Biochemist: What is the starting design, and how does it sit on its target?

Structural biologist: It is a nanobody with no reliably predicted position on the target, a type II toxin-antitoxin HicA family toxin from the Terrabacteria group. Every structure and binding effect here is computed, not measured.

Biochemist: I number each chain sequentially, and all mutations are in the binder.

The target is MPELPVLNARQVIAALKTAGFEVIRQKGSHVRLQHPDGRTVTVPDHRGQDIGRGLLRKILRDAELSRDEFVSLLKK

The starting nanobody is QVQLVESGGGLVQAGGSLRLSCAASGSILSNDDLGWYRQAPGKQRELVAAIDGEGDTDYADSVKGRFTISRDNAKNTVYLQMNSLKPGDTAVYYCNLLRIGDDWYINYWGQGTQVTVSS

Computed backbone of the complex, before any changes:
Amino acid sequence: MPELPVLNARQVIAALKTAGFEVIRQKGSHVRLQHPDGRTVTVPDHRGQDIGRGLLRKILRDAELSRDEFVSLLKK
Amino acid sequence: QVQLVESGGGLVQAGGSLRLSCAASGSILSNDDLGWYRQAPGKQRELVAAIDGEGDTDYADSVKGRFTISRDNAKNTVYLQMNSLKPGDTAVYYCNLLRIGDDWYINYWGQGTQVTVSS
């Protein structure tokens, strides 16, 4: 299986928005997003730092997005 | 592991007040982000109020000035004081605890408490 790409918080948030998630809370260095069906994810946004791959996998699990679905959303 | 149990819901007339409590079975850590969400039948779950570890709060526009979130970490409890209740506040209210580490996070959710506001 190819590894997940290295991404910053803005790229991850943009892909989640394309998948239908909306930002519902942004305080300090973290952004909380929720899909209309109740799925909730959190993305730390640390000044352009990359998202660790373990955290990205957790985010995708909570968003219920496969790796292939997520990678396709990055182009949008 | 943390279990969250909400209480304080019930039936109240419009204009009335309720205080919701959410008891955590484990410790609430100083960095935990705490919140209340609500879901009415046929509607999406929405954020009502949140409070972070520094005491910063956020409220839905529909409840600003009427609802107040607070936390008591020593008692492992988060509260929602709801004043000037309206029928549109009728929903199941859920407590949420978000814990974030360096490369992980965990959301804990309660099972909810019903709030019904009659006209």
């Amino acid at each position: 299986m190819p590894e997940l790409p290295v991404l910053n918080a803005r790229q991850v948030i943009a892909a989640l928005k394309t998948a239908g998630f909306e930002v519902i809370r942004q305080k300090g260095s973290h952004v909380r997003l929720q899909h209309p069906d109740g799925r909730t994810v959190t993305v730390p946004d640390h000044r352009g730092q990359d998202i660790g791959r373990g955290l990205l996998r957790k985010i995708l699990r909570d968003a219920e997005l496969s790796r292939d679905e997520f990678v396709s959303l990055l182009k949008k | 592991q943390v279990q969250l149990v909400e209480s304080g819901g019930g039936l109240v007339q419009a204009g009335g007040s309720l205080r919701l409590s959410c008891a955590a079975s484990g410790s609430i850590l100083s960095n935990d982000d705490l919140g209340w969400y609500r879901q009415a039948p046929g509607k999406q779950r929405e954020l009502v109020a949140a409070i972070d570890g520094e005491g910063d709060t956020d409220y839905a526009d529909s409840v600003k000035g009427r609802f107040t979130i607070s936390r008591d970490n020593a008692k492992n409890t988060v509260y929602l004081q709801m004043n000037s209740l309206k029928p549109g506040d009728t929903a199941v209210y859920y407590c949420n605890l978000l814990r974030i580490g360096d490369d992980w996070y965990i959301n804990y959710w309660g099972q909810g408490t019903q709030v019904t506001v009659s006209s």

Would Ala50 to Asp, in CDR2, strengthen the grip? The alanine has no known contacts.

Structural biologist: No, the predicted grip weakens. There is still no dependable pose to explain why, and the starting design remains the current lead.

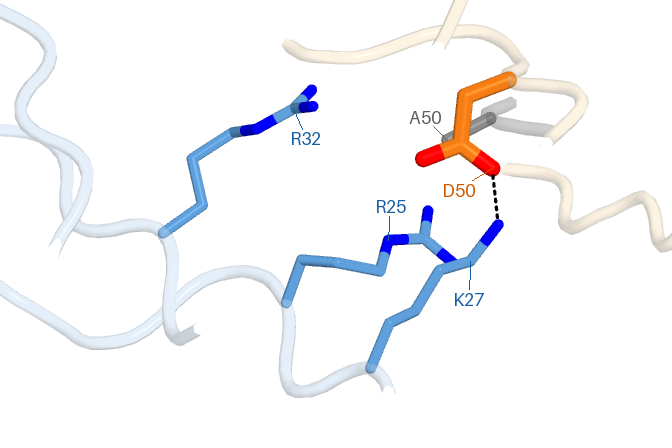
Ala50 to Asp near target Arg25, Lys27 and Arg32, with the old side chain gray, the new one orange and target residues blue. Here and below, any dashes link polar atoms that lie close in one sampled model; some don't hold up in repeat predictions, and the text doesn't count them.

Biochemist: Is the binder improved by Ile51 to Lys in CDR2 with Tyr105 to Lys in CDR3, neither having known partners?

Structural biologist: It appears not; predicted binding worsens. Placement stays uncertain, and the two lysines' effects cannot be separated.

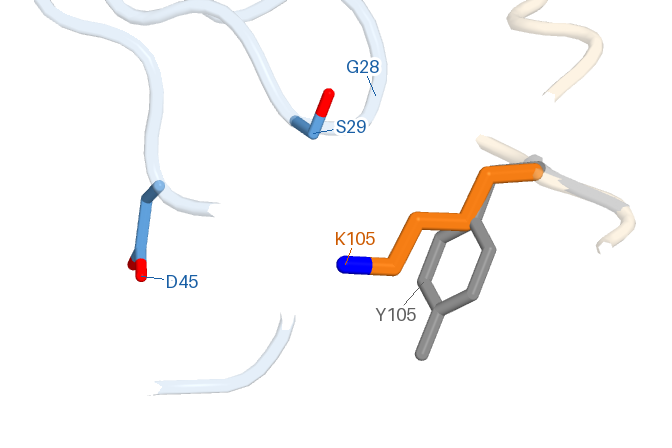
Tyr105 to Lys near target Gly28, Ser29 and Asp45, with the old binder superimposed on the new pose.

Biochemist: Back at that alanine, does Ala50 to Tyr bind more tightly or loosely than the current lead?

Structural biologist: More loosely, in the prediction, and again without a settled pose. Neither charge nor aromatic bulk helps here.

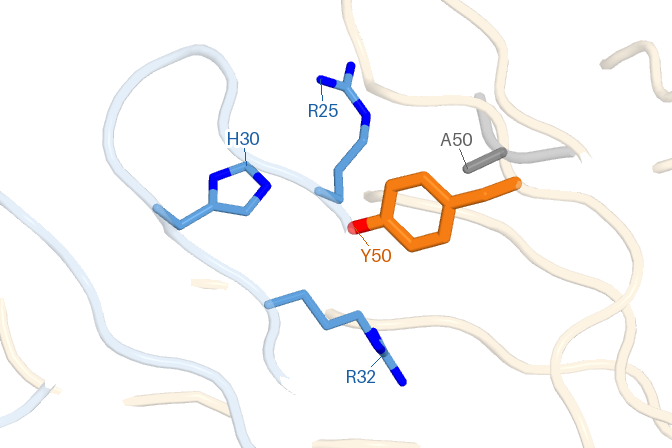
Ala50 to Tyr near target Arg25, His30 and Arg32.

Biochemist: What is the impact of Asp103 to Gln, at a CDR3 position with no assigned contacts?

Structural biologist: Predicted binding strength increases greatly, and this variant becomes the current lead. A defined pose emerges, with Gln103 hydrogen bonding to the backbone of target Asp50 and Gly52. Glutamine is longer and can donate hydrogen bonds, and losing the charge may also remove repulsion from target Asp50.

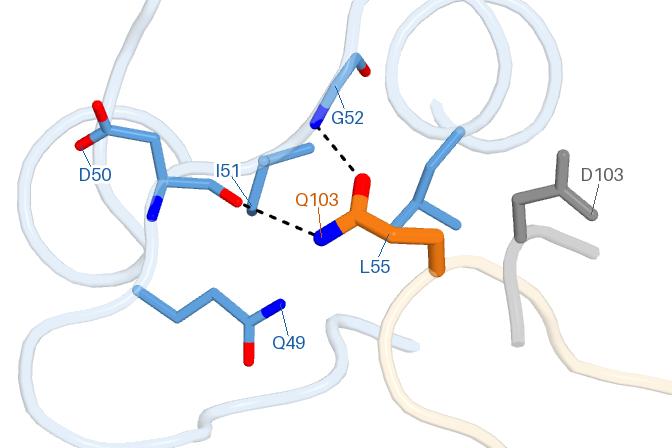
Asp103 to Gln beside target Gln49, Asp50, Ile51, Gly52 and Leu55.

Biochemist: In CDR3, Leu98 rests on target His30 and Thr42, while Trp104 grazes target Pro44 and Leu55. Would Leu98 to Tyr with Trp104 to Tyr strengthen binding?

Structural biologist: No, it is predicted to weaken sharply. Tyr104 grazes the same residues, but Tyr98 trades His30 for target Arg32. That arginine gains a salt bridge to binder Asp33 and loses hydrogen bonds to binder Tyr37 and Asn96. The ring may disturb this network, though neither mutation is isolated.

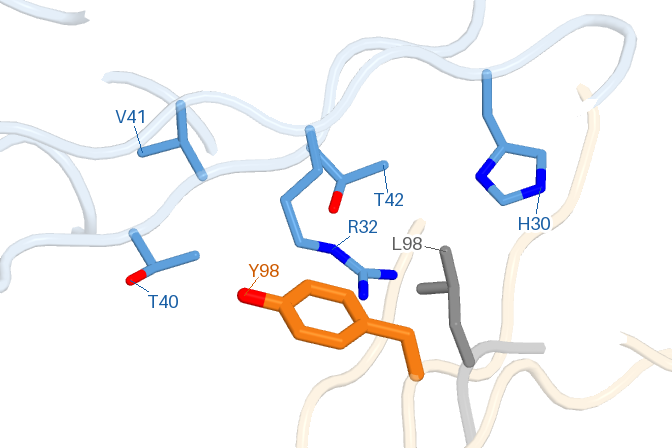
Leu98 to Tyr among target His30, Arg32, Thr40, Val41 and Thr42.

Biochemist: Asn107, in CDR3, hydrogen bonds to target Arg32. Does Asn107 to Tyr improve the binder?

Structural biologist: Apparently not; modelled binding worsens. Tyr107 lies against target Thr40 and Val41, hydrogen bonding to the Val41 backbone and Thr42. But it gives up Arg32, and binder Asp33 and Leu98 leave target His30, so its bulk probably displaces useful contacts.

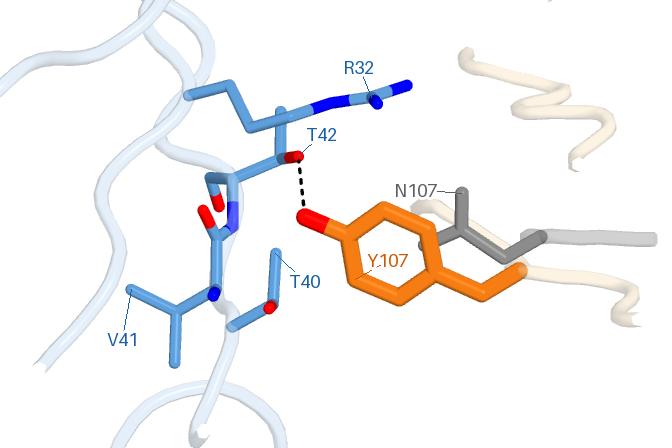
Asn107 to Tyr beside target Arg32, Thr40, Val41 and Thr42.

Biochemist: Also in CDR3, Ile100 sits against target His30 and Pro44, and Asp102 brushes target Pro44, His46, Gln49 and Leu55. Is Ile100 to Leu with Asp102 to Glu tighter or looser?

Structural biologist: Much looser, by prediction. Glu102 gains hydrogen bonds with target His46 and Gln49, but Leu100 and binder Tyr105 both lose Pro44, and binder Asp33 and Leu98 lose His30. The lost packing may outweigh the new bonds, whichever mutation causes it.

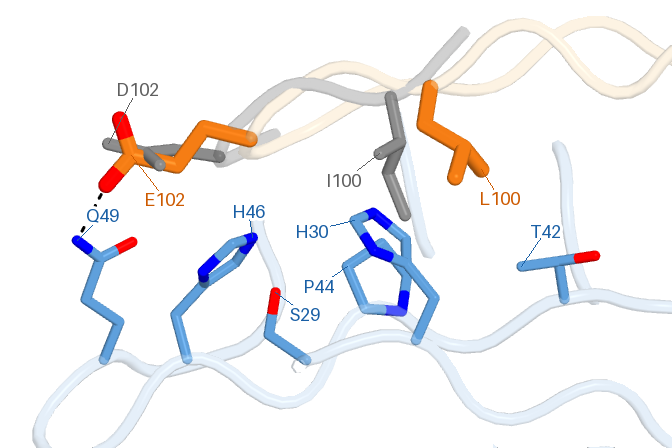
Ile100 to Leu and Asp102 to Glu near target Ser29, His30, Thr42, Pro44, His46 and Gln49.

Biochemist: The backbone of Gly101, between those two, hydrogen bonds to target His46. What does Gly101 to Tyr do?

Structural biologist: Predicted strength is essentially unaffected, so the current lead stays. The backbone bond survives and the ring finds no partner, which probably explains the tolerance. Extra packing elsewhere, including binder Trp104 on target Leu55 and Lys58, brings no clear gain.

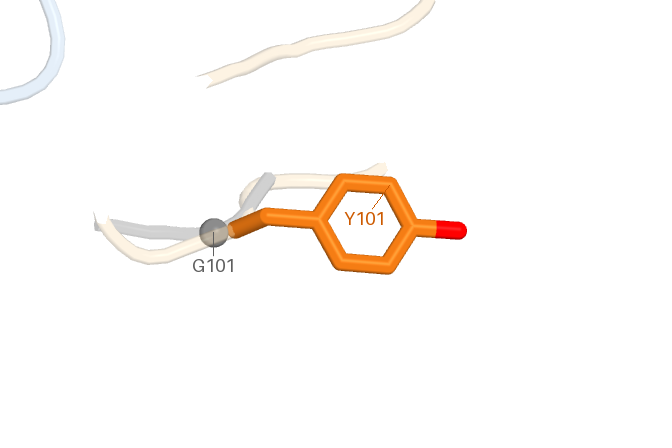
Gly101 to Tyr, with no target residue close enough to draw.

Biochemist: Binder Asp52, in CDR2, only skims target Arg25 and Lys27. Would Asp52 to Tyr strengthen the grip?

Structural biologist: No, the modelled grip weakens greatly and the pose becomes unreliable. Even with little direct contact, a small acid probably suits those positive neighbors better than a large neutral ring.

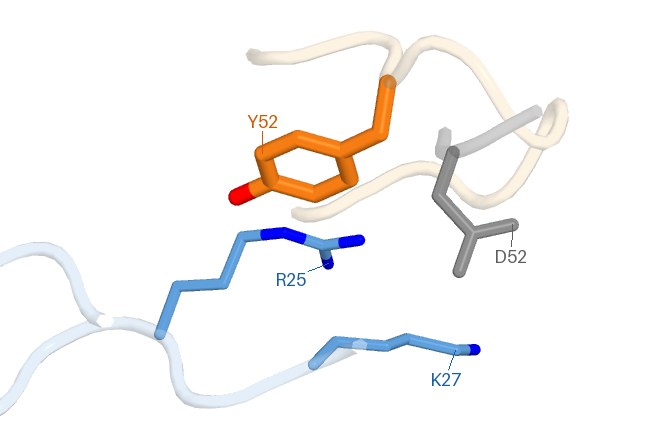
Asp52 to Tyr beside target Arg25 and Lys27.

Biochemist: Is Ile100 to His an improvement, given that the isoleucine contacts target His30 and Pro44?

Structural biologist: It seems not; predicted binding is far worse. His100 loses Pro44 and only brushes target Ser29 and His30, although binder Asp102 gains hydrogen bonds to target His46 and Gln49. Leucine also lost Pro44, suggesting that isoleucine's shape matters as well as its hydrophobicity.

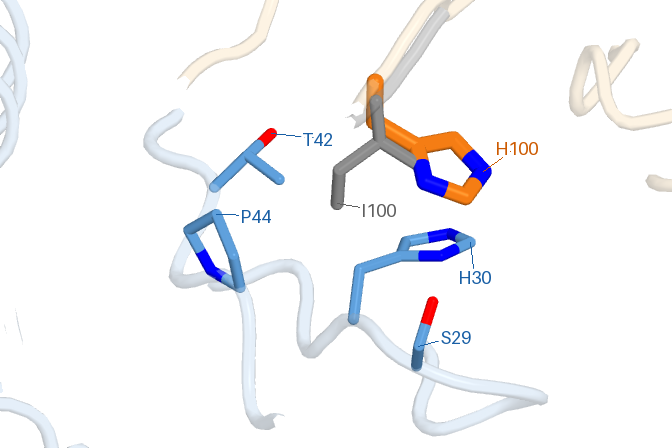
Ile100 to His near target Ser29, His30, Thr42 and Pro44.

Biochemist: Gln103 bonds to the backbone of target Asp50 and Gly52. Does Gln103 to Tyr tighten or loosen binding?

Structural biologist: It is expected to loosen it greatly, leaving no trustworthy pose. A rigid ring presumably cannot reproduce the amide's fit against that loop.

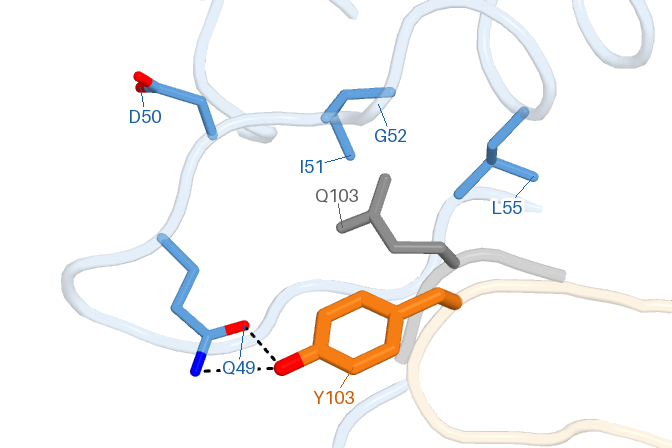
Gln103 to Tyr beside target Gln49, Asp50, Ile51, Gly52 and Leu55.

Biochemist: Glu54, in CDR2, has no lasting target contact. What is the effect of Glu54 to Asp together with Gln103 to Asp, replacing that same backbone-binding amide?

Structural biologist: Predicted strength falls steeply and the defined pose disappears. The starting design, also with Asp103, lacked one too, so that reversion is the likely cause.

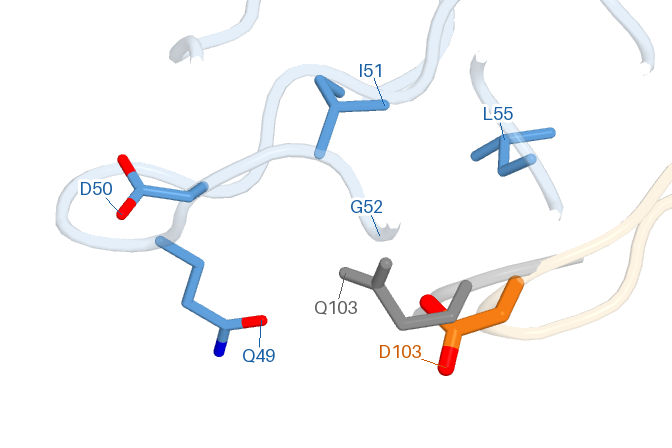
Gln103 to Asp beside target Gln49, Asp50, Ile51, Gly52 and Leu55.

Biochemist: Asp33, in CDR1, forms a salt bridge with target Arg25 and leans on target His30. Would Asp33 to Gly strengthen binding?

Structural biologist: No, computed binding is much weaker, with no secure placement. Glycine has no side chain for either contact, suggesting that the aspartate anchors the binder to these target strands.

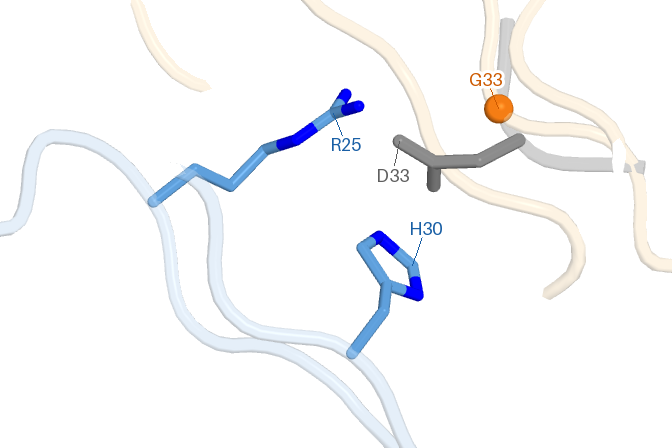
Asp33 to Gly beside target Arg25 and His30.

Biochemist: Binder Ala50 also touches target Arg25 in the current lead. Does Asp33 to Asn with Ala50 to Thr improve things?

Structural biologist: It appears not; predicted binding worsens greatly. Thr50 adds a hydrogen bond to Arg25, but Asn33 loses the salt bridge and hardly meets target His30. Binder Asp58 also loses its salt bridges to target Arg25 and Lys27. Lost charge, added bulk or both could be responsible.

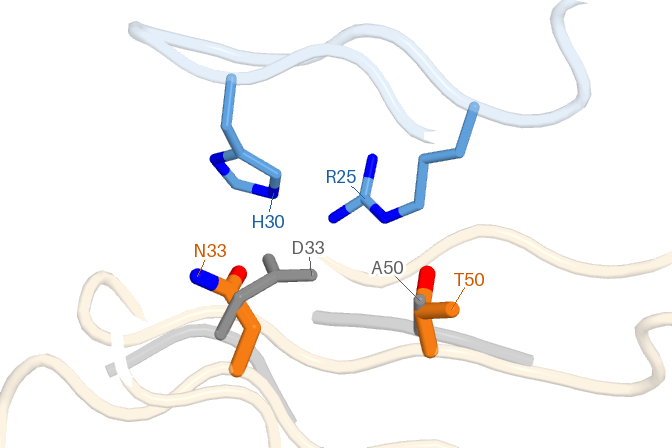
Asp33 to Asn and Ala50 to Thr beside target Arg25 and His30.

Biochemist: Tyr105 covers target Thr42, Pro44, Leu55 and Lys58 and hydrogen bonds to target Asp62, while Asp102 makes only glancing contacts. Is Asp102 to Gln with Tyr105 to Leu tighter or looser?

Structural biologist: Far looser, in the model. Gln102 rests against target Gln49 and hydrogen bonds to it, but Leu105 reaches neither Leu55 nor Asp62. Leucine may cover too little of this patch, though the pairing leaves that uncertain.

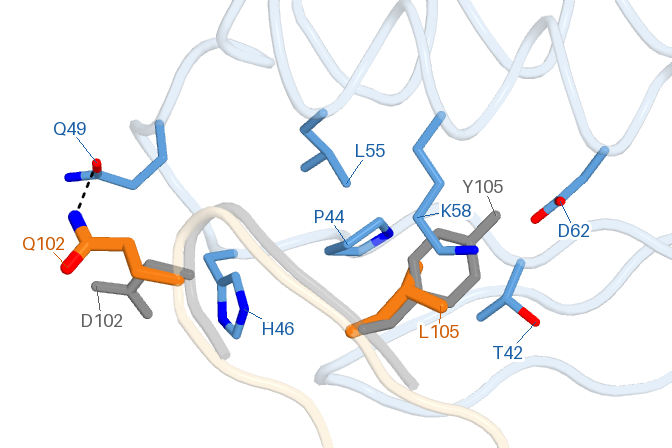
Asp102 to Gln and Tyr105 to Leu near target Thr42, Pro44, His46, Gln49, Leu55, Lys58 and Asp62.

Biochemist: What about Gln103 to Leu with Tyr105 to Ser, at the residues holding the target's loop backbone and that broad patch?

Structural biologist: Predicted strength drops sharply, and no dependable pose remains. Leucine's side chain cannot hydrogen bond and serine offers little packing surface, so either could be to blame.

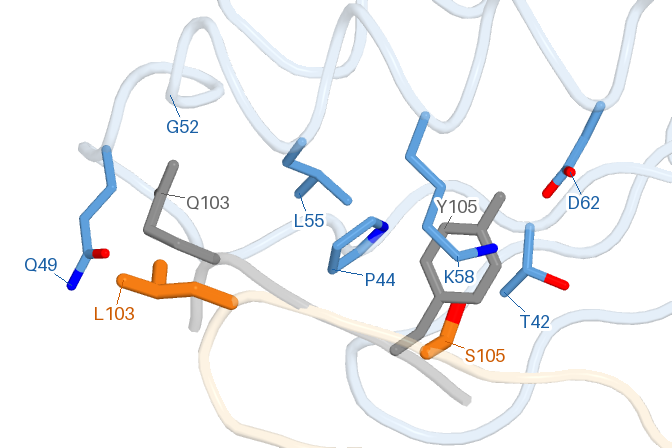
Gln103 to Leu and Tyr105 to Ser near target Thr42, Pro44, Gln49, Gly52, Leu55, Lys58 and Asp62.

Biochemist: Thr57, in CDR2, grazes target Lys27, and Asp102 lightly meets target Pro44, His46, Gln49 and Leu55. Would Thr57 to Gly with Asp102 to Ile strengthen the grip?

Structural biologist: Yes, the predicted grip strengthens, and both mutations join Gln103 in the current lead. Ile102 nestles against His46 and Gln49. Gly57 has no lasting contact, but binder Asp52 gains a salt bridge to Lys27, and binder Tyr105 reaches target Ile59. Better nonpolar packing and more room around Lys27 are both plausible, so neither mutation takes sole credit.

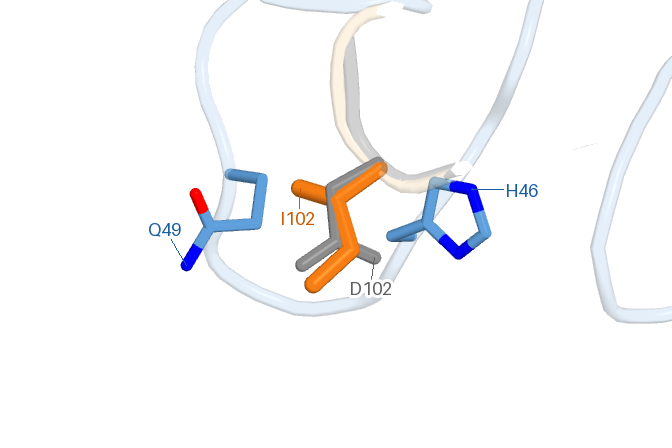
Asp102 to Ile beside target His46 and Gln49.

Biochemist: Tyr105 now spans target Thr42, Pro44, Leu55, Lys58 and Ile59, still bonding to Asp62. Is Tyr105 to Phe an improvement?

Structural biologist: It appears not; predicted binding scarcely changes, so tyrosine stays. Phe105 loses Asp62 and Ile59 but keeps the rest, while binder Gln44 and Ile100 pick up target Asp37 and Ser29, respectively. The ring seems to matter more than its hydroxyl.

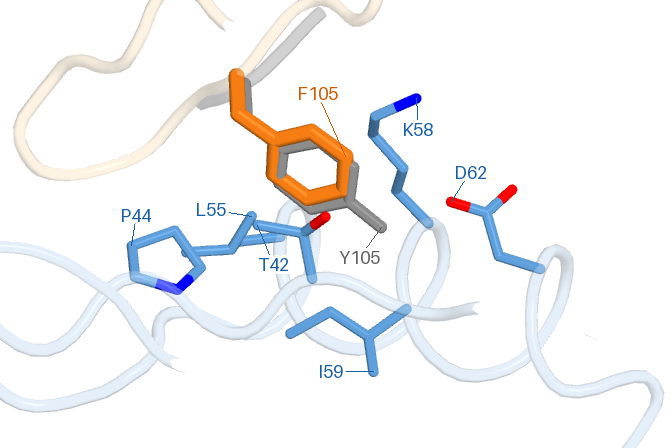
Tyr105 to Phe among target Thr42, Pro44, Leu55, Lys58, Ile59 and Asp62.

Biochemist: Which design is best overall?

Structural biologist: The one carrying Thr57 to Gly, Asp102 to Ile and Asp103 to Gln. It is predicted to bind far better than the start, with moderate confidence in its interface.

Its sequence is QVQLVESGGGLVQAGGSLRLSCAASGSILSNDDLGWYRQAPGKQRELVAAIDGEGDGDYADSVKGRFTISRDNAKNTVYLQMNSLKPGDTAVYYCNLLRIGIQWYINYWGQGTQVTVSS

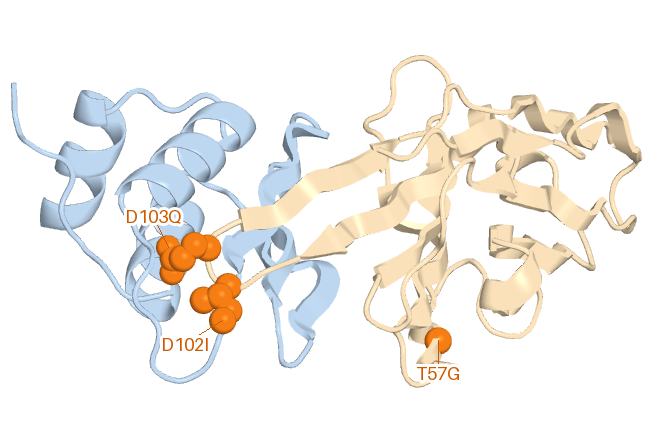
The whole final complex, with the target pale blue, the binder pale orange and side chains that differ from the start as orange spheres.

Biochemist: What does this target want from a binder?

Structural biologist: The predictions favor glutamine at binder position 103, bonding to the target's loop backbone, and an aromatic ring at 105, spanning target Thr42, Pro44 and the helix around Leu55. They favor branched nonpolar side chains on target His30, Thr42 and Pro44, supplied by binder Leu98 and Ile100. Isoleucine at 102 also looks useful, though it appears only alongside Gly57.

Target Arg25 and Lys27 are met by acids, binder Asp33, Asp52, Asp56 and Asp58, while binder Tyr37, Asn96 and Asn107 hydrogen bond to target Arg32. The predictions argue against removing the charge at binder positions 33 or 52, enlarging 50 or 107, replacing the amide at 103, or trading snug packing for extra hydrogen bonds.